# Nanobody design against an arrestin-like domain

Target, an arrestin-like N-terminal domain-containing protein from Planctomycetota (possibly one domain of it): MIRLIGLQPTYMPGDSLEFEYRVANVDRGSIVAVECSVCWITEGKGTEDLGVHFFQRLAGDSLAAIDWSIAQKISCPLPVSPLSYEGQLLKISWCVRARFFLNDGTELMAQQPFYLGTVTREI

Starting nanobody: QVQLVESGGGLVQAEGSLRLSCLVSGDIGGGYTLGWYRQAPGKQREFVARIFNDDDTYYADSVRGRFTISKDNSKKTLYLQMGSLQPEDTAVYYCRLLGFFDYWGQGTQVTVSS

Here is the predicted structure of the unmutated complex.
Amino acid sequence: MIRLIGLQPTYMPGDSLEFEYRVANVDRGSIVAVECSVCWITEGKGTEDLGVHFFQRLAGDSLAAIDWSIAQKISCPLPVSPLSYEGQLLKISWCVRARFFLNDGTELMAQQPFYLGTVTREI
Amino acid sequence: QVQLVESGGGLVQAEGSLRLSCLVSGDIGGGYTLGWYRQAPGKQREFVARIFNDDDTYYADSVRGRFTISKDNSKKTLYLQMGSLQPEDTAVYYCRLLGFFDYWGQGTQVTVSS
Repeated sequence: MIRLIGLQPTYMPGDSLEFEYRVANVDRGSIVAVECSVCWITEGKGTEDLGVHFFQRLAGDSLAAIDWSIAQKISCPLPVSPLSYEGQLLKISWCVRARFFLNDGTELMAQQPFYLGTVTREI
Repeated sequence: QVQLVESGGGLVQAEGSLRLSCLVSGDIGGGYTLGWYRQAPGKQREFVARIFNDDDTYYADSVRGRFTISKDNSKKTLYLQMGSLQPEDTAVYYCRLLGFFDYWGQGTQVTVSS
């Protein structure tokens, strides 16, 4: 089980996105690689586009050095664009993902969407 | 809108060779991983081989040294070169893509006769 911890539901451009991930109920020796990303996708009538704003892959010696008894911490600055958008013809969505690859070919994945925007609504 | 289409399966004698292809169509962006899985009759689908975005590879123990995974980015095609085939390699072979969305192909049958 992969858990994403410390993510907020919303961020402003230029914020530092910080989160941790933990894994439980997984034989640590079975982990072949871990990938963590912060990305966005467009959805609509056209071709889907994918942007990968942050990407980290751990394998080999880097992976062997990890102490899985503690949560793994990620911090990255968020950009000014693209912003989250929910229109009828176009949707732009941001998320954080963590993916574990196991030696039996199993892939475990957790993701958490978030909103990136400049407008704060006040009453 | 992304499709994975396997080809190259068929009947082959033991100790023979086959090359499977998987054509990836549609716009998938960057940052994806490709792999091959197989399912024999009455068994669970099992991992065969994987090629990561950085071209690092990983193989199941049962095929290591006999099979080679590769890709051609200009042709958007994943390959599996299978050598020293045995009857226990008989299965439907599936292409898999792990990206923002995850996809399976429809499968191609490989039959290895003794």

The site lies mostly on target strands, mixing hydrophobic residues (I41, L50, F55, F101) with charged ones (R57, R97, R99, E107). The nanobody meets it with its three CDR loops and part of its framework. Numbering is sequential along each chain and follows no antibody scheme.

All structures and binding effects here are computed, not measured. Each variant is built on the template, the best design so far, and compared with it.

## 1. Y58L

Y58L, in CDR2, leaves predicted binding about the same and is not kept. Tyrosine rests against target V32 and N103, while leucine reaches only N103, suggesting that the V32 contact contributes little.

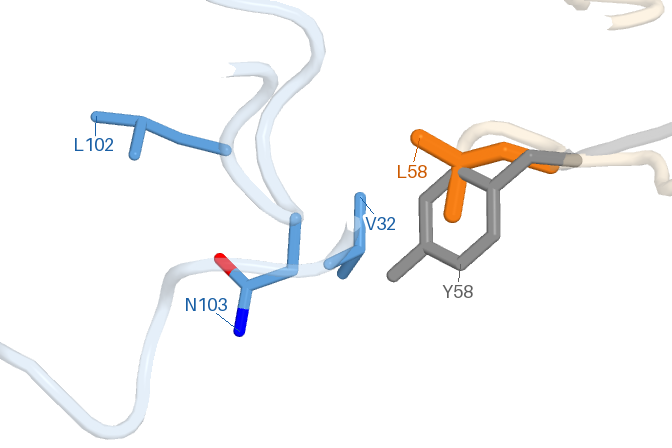
Y58L beside target V32 and N103, with the old side chain gray, the new one orange and target residues blue. In every panel, a dashed line is a polar contact in that particular model; a bond that most other predictions lack is treated as absent in the text.

## 2. R96I

With R96I in CDR3, the modelled interaction gets weaker. Arginine forms a salt bridge with target E107, which isoleucine cannot do. That loss is a plausible cause, although the variant cannot be placed reliably on the target.

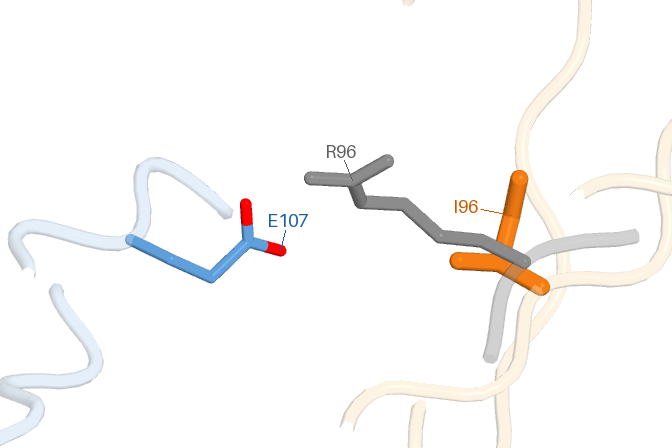
R96I near target E107.

## 3. G99D

The CDR3 edit G99D makes little difference to predicted binding, so the template stands. Glycine's backbone hydrogen-bonds to target R97 and R99; aspartate keeps the R99 bond and adds packing against target L50. Binder Y37 loses its hydrogen bond to target E107, and binder D102 its salt bridge to target R99. Gains and losses may cancel.

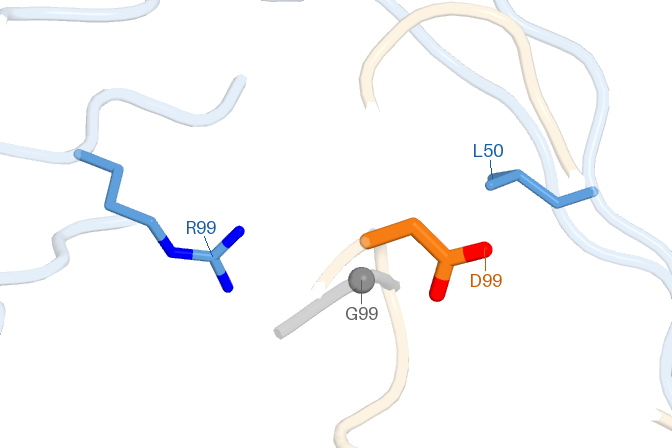
G99D with target L50 and R99.

## 4. T33Y

T33Y, in CDR1, gives a poorer predicted binder. Both side chains touch target F101, and tyrosine adds a hydrogen bond to target E107. However, binder R50 loses its salt bridge to E107, and binder D102 its bridge to target R99. The bulky ring may disturb pairings worth more than its new bond.

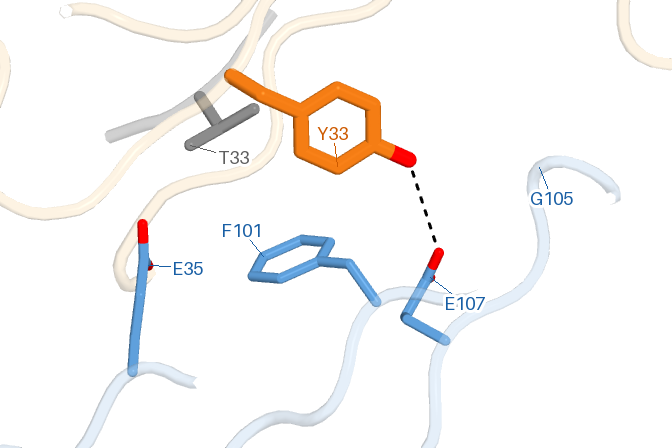
T33Y among target E35, F101, G105 and E107.

## 5. D54R, L98Y and D102Y

The variant with D54R in CDR2 and L98Y and D102Y in CDR3 is predicted to bind far more weakly. In the template, the aspartates pair with target R57 and R99, and the leucine nestles against target R99, F101 and E107. Lost salt bridges, repulsion from R57 or crowding could each contribute, but the variant's pose is uncertain and no edit is isolated.

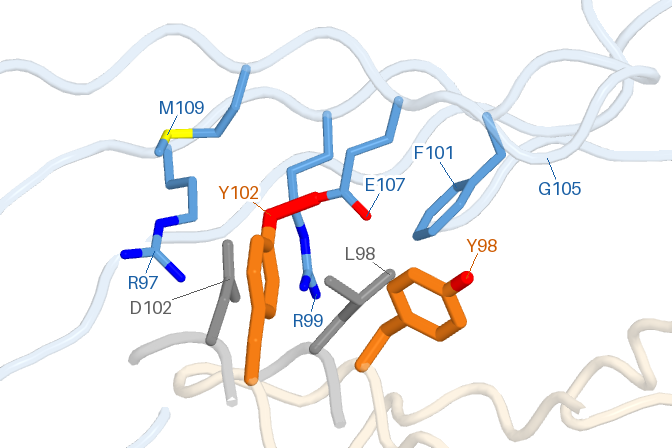
L98Y and D102Y near target R97, R99, F101 and E107.

## 6. G31Y

G31Y, in CDR1, yields a far better predicted binder and becomes the template. Glycine has no lasting contact with the target, whereas tyrosine lies against target F55. The gain probably comes from covering an aromatic surface that glycine, lacking a side chain, cannot reach.

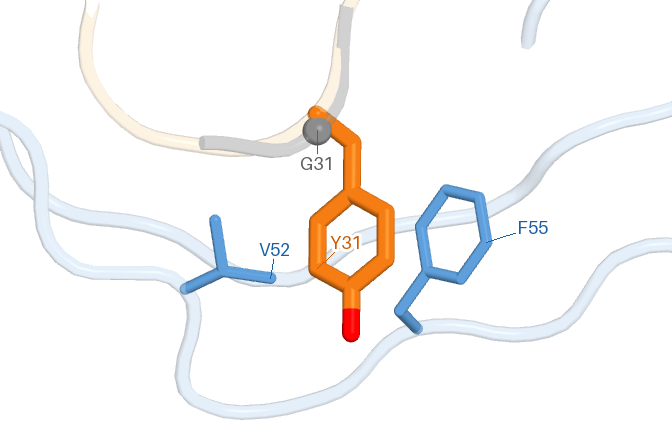
G31Y beside target V52 and F55.

## 7. D56Q, G99H and F101K

Combining D56Q in CDR2 with G99H and F101K in CDR3 makes the modelled interaction much weaker. Glutamine replaces a salt bridge to target R57 with a hydrogen bond. Histidine keeps glycine's backbone bonds and touches target L50. Lysine trades phenylalanine's contact with target I41 for packing and a salt bridge at target E48. Binder D102 also loses its bridge to target R99. The new contacts apparently fail to cover the losses, though no single edit can be blamed.

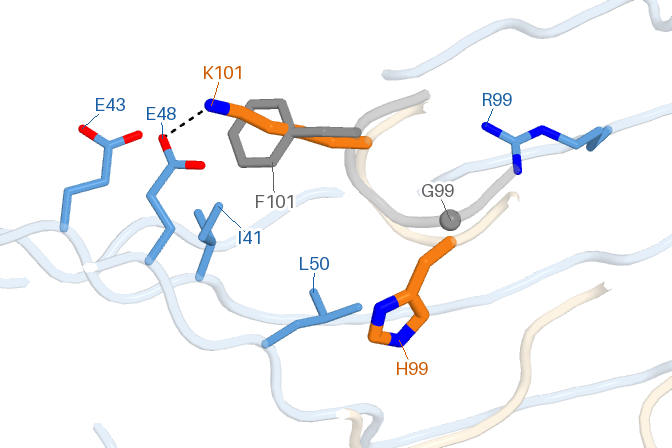
G99H and F101K with target I41, E48, L50 and R99.

## 8. G99N

The G99N variant is predicted to bind more tightly, and this CDR3 edit is carried forward. Asparagine packs against target L50 and keeps the backbone bond to target R99, but not the one to R97. Binder Y37 loses its bond to target E107, and binder D102 its bridge to target R99. G99D shows nearly the same changes on an earlier template without benefit, so the contacts do not explain the gain.

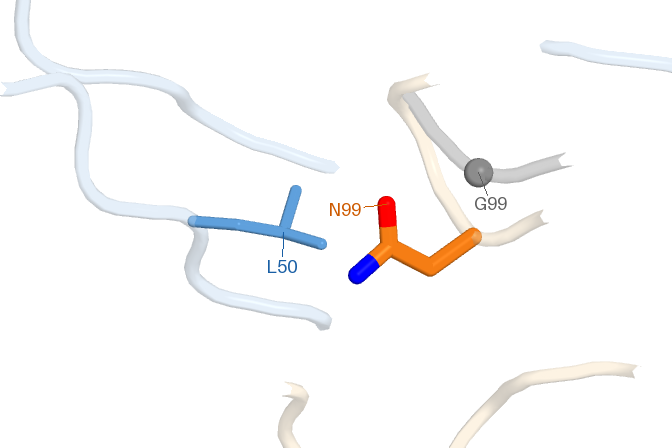
G99N next to target L50.

## 9. F101V

F101V, in CDR3, produces a much poorer predicted binder. In this template the phenylalanine lies against target E48, which valine only grazes. A short, branched side chain seems unable to fill the ring's place.

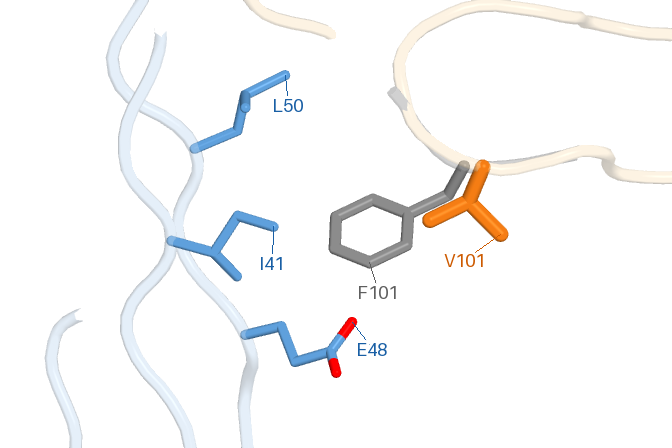
Binder edit F101V near target I41, E48 and L50.

## 10. F101L

With F101L, the nanobody is predicted to bind more weakly, though the drop is smaller than with valine. Leucine merely brushes target I41, E48 and R97, and binder T33 loses contact with target F101. Both aliphatic replacements suggest that shape matters here beyond hydrophobicity.

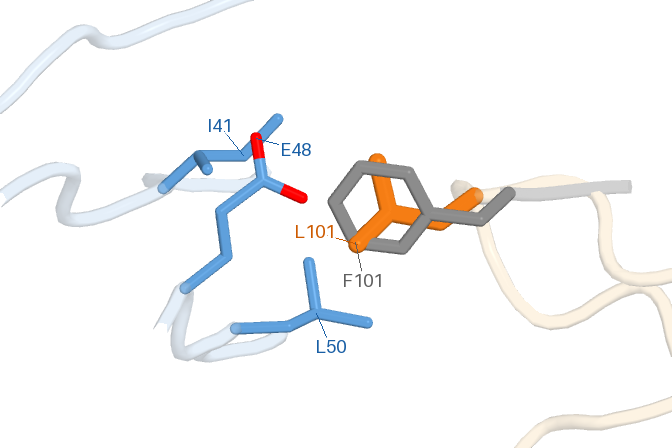
Binder edit F101L with target I41, E48 and L50.

## 11. F52V, N99I and F100Y

The modelled interaction gets far weaker with F52V in CDR2 plus N99I and F100Y in CDR3. In the template, binder F52 covers target A33, R57 and F101, binder N99 touches target L50, and binder F100 sits among target C39, I41, L50, C95 and R97. Removing one ring or adding a hydroxyl in that largely nonpolar patch could be costly, but no dependable pose emerges and the effects cannot be separated.

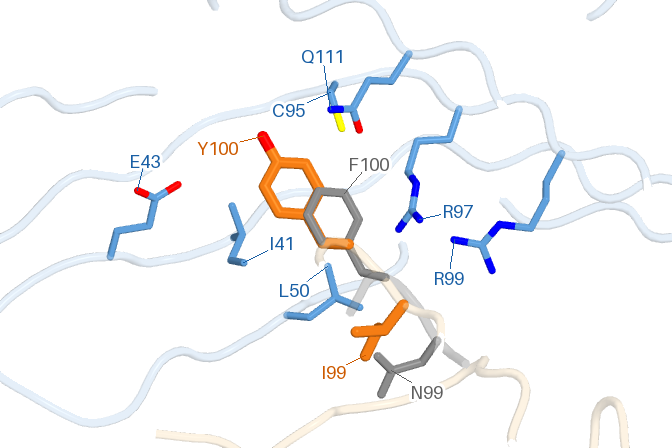
N99I and F100Y among target I41, L50, C95, R97 and R99.

## 12. T33N

The CDR1 variant T33N is a poorer predicted binder. Asparagine exchanges threonine's packing against target F101 for a hydrogen bond to target E35, and binder N99 loses its backbone bond to target R99. As with T33Y, a new hydrogen bond appears not to repay the disruption elsewhere.

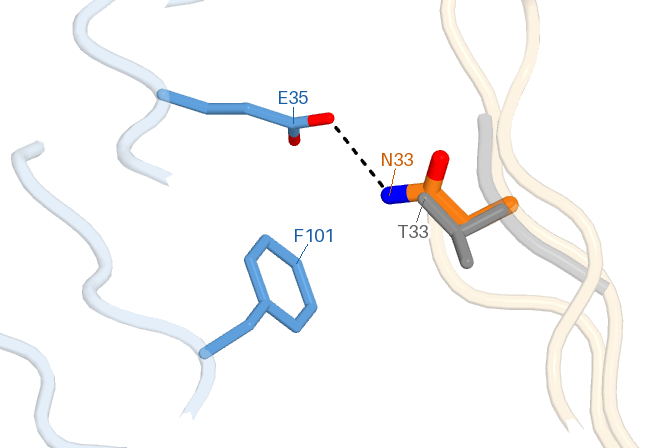
T33N beside target E35 and F101.

## 13. Y31K, F52S and N99D

Y31K, F52S and N99D, one edit in each CDR, sharply weaken predicted binding. They remove the tyrosine that now touches target V52 and F55 and the phenylalanine over target A33, R57 and F101, and put a charge on the residue facing target L50. Lost aromatic packing is a likely cause, but the variant's placement is too uncertain to tell.

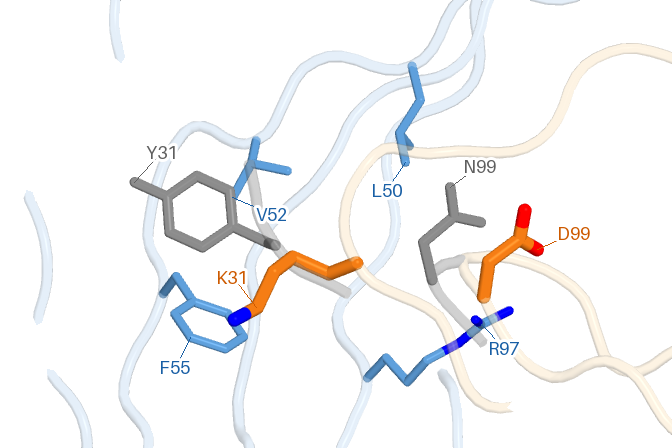
Y31K and N99D with target L50, V52, F55 and R97.

## 14. Y58V

After Y58V in CDR2, the modelled interaction is essentially unchanged, and the template stays. Valine preserves tyrosine's contacts with target V32 and N103. Together with Y58L, this suggests that the position does not need a ring.

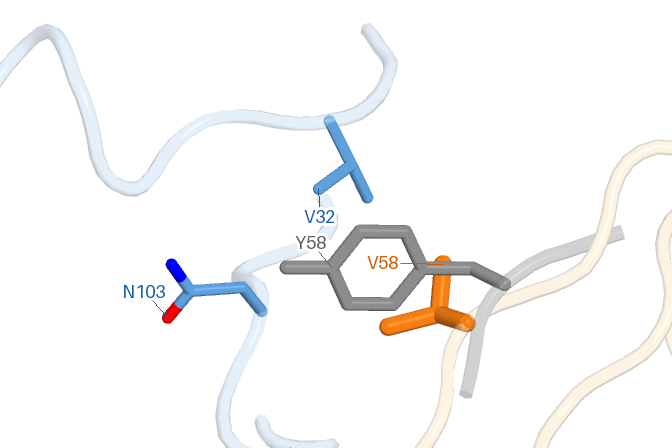
Y58V near target V32 and N103.

## 15. F52I, Y58L and L98I

F52I and Y58L in CDR2, with L98I in CDR3, make a far poorer predicted binder. No reliable pose shows the new contacts. Y58L alone is neutral on an earlier template, so suspicion falls on the isoleucines. Binder F52 and L98 both pack against target F101, where branching close to the backbone may fit badly.

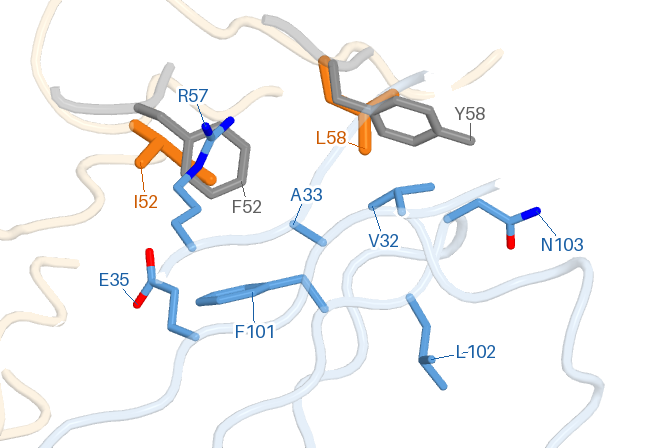
F52I and Y58L among target V32, A33, R57, F101 and N103.

## 16. G30K, Y58H and F101H

The variant with G30K in CDR1, Y58H in CDR2 and F101H in CDR3 is predicted to bind more tightly, and all three edits are kept. Binder position 30 makes no stable target contact before or after. H58 retains tyrosine's packing and adds hydrogen bonds to the backbone and side chain of target N103. Binder H101 lies against target E48, as phenylalanine does, and also hydrogen-bonds to it. Histidine's polar ring plausibly suits both spots, but no edit can be credited individually.

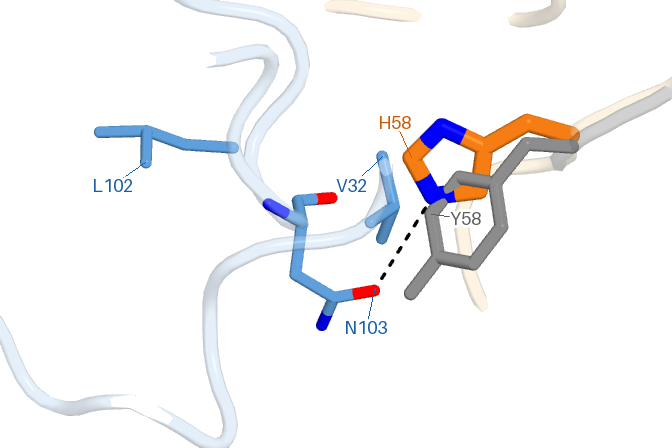
Y58H beside target V32, L102 and N103.

## Final design

The best design carries G30K, G31Y, Y58H, G99N and F101H, and is predicted to bind far more tightly than the starting nanobody.

Final sequence: QVQLVESGGGLVQAEGSLRLSCLVSGDIGKYYTLGWYRQAPGKQREFVARIFNDDDTHYADSVRGRFTISKDNSKKTLYLQMGSLQPEDTAVYYCRLLNFHDYWGQGTQVTVSS

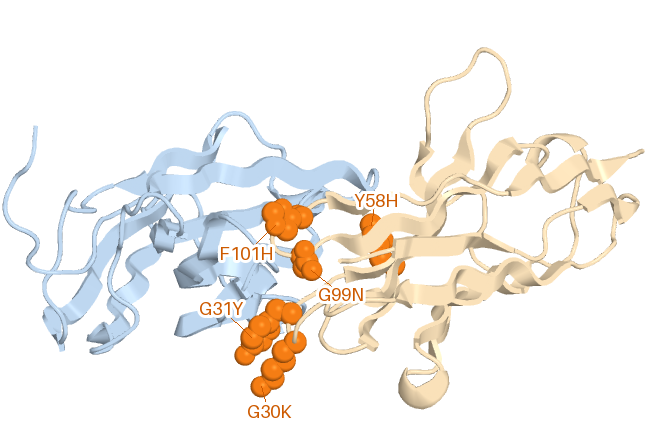
The final complex, with the target pale blue, the binder pale orange and side chains that differ from the start as orange spheres.

## What this target wants

The predictions favor aromatic packing supported by complementary charges. The clearest gain is tyrosine at binder position 31, over target V52 and F55. Binder F52 and L98 pack around target F101, and binder F100 covers the patch at target I41 and L50. Binder R50 and R96 pair with target E107, and binder D54 with target R57. Of these six retained residues, only R96 is tested alone.

At binder position 101, a ring against target E48 is favored over valine or leucine. Position 33 does better with threonine than with tyrosine or asparagine, and position 99 favors asparagine for unclear reasons. Position 58 is tolerant, with histidine offering extra hydrogen bonds.

The predictions argue against removing R96, replacing several well-packed or charge-paired central residues together, and adding a hydrogen bond at the expense of existing packing or salt bridges.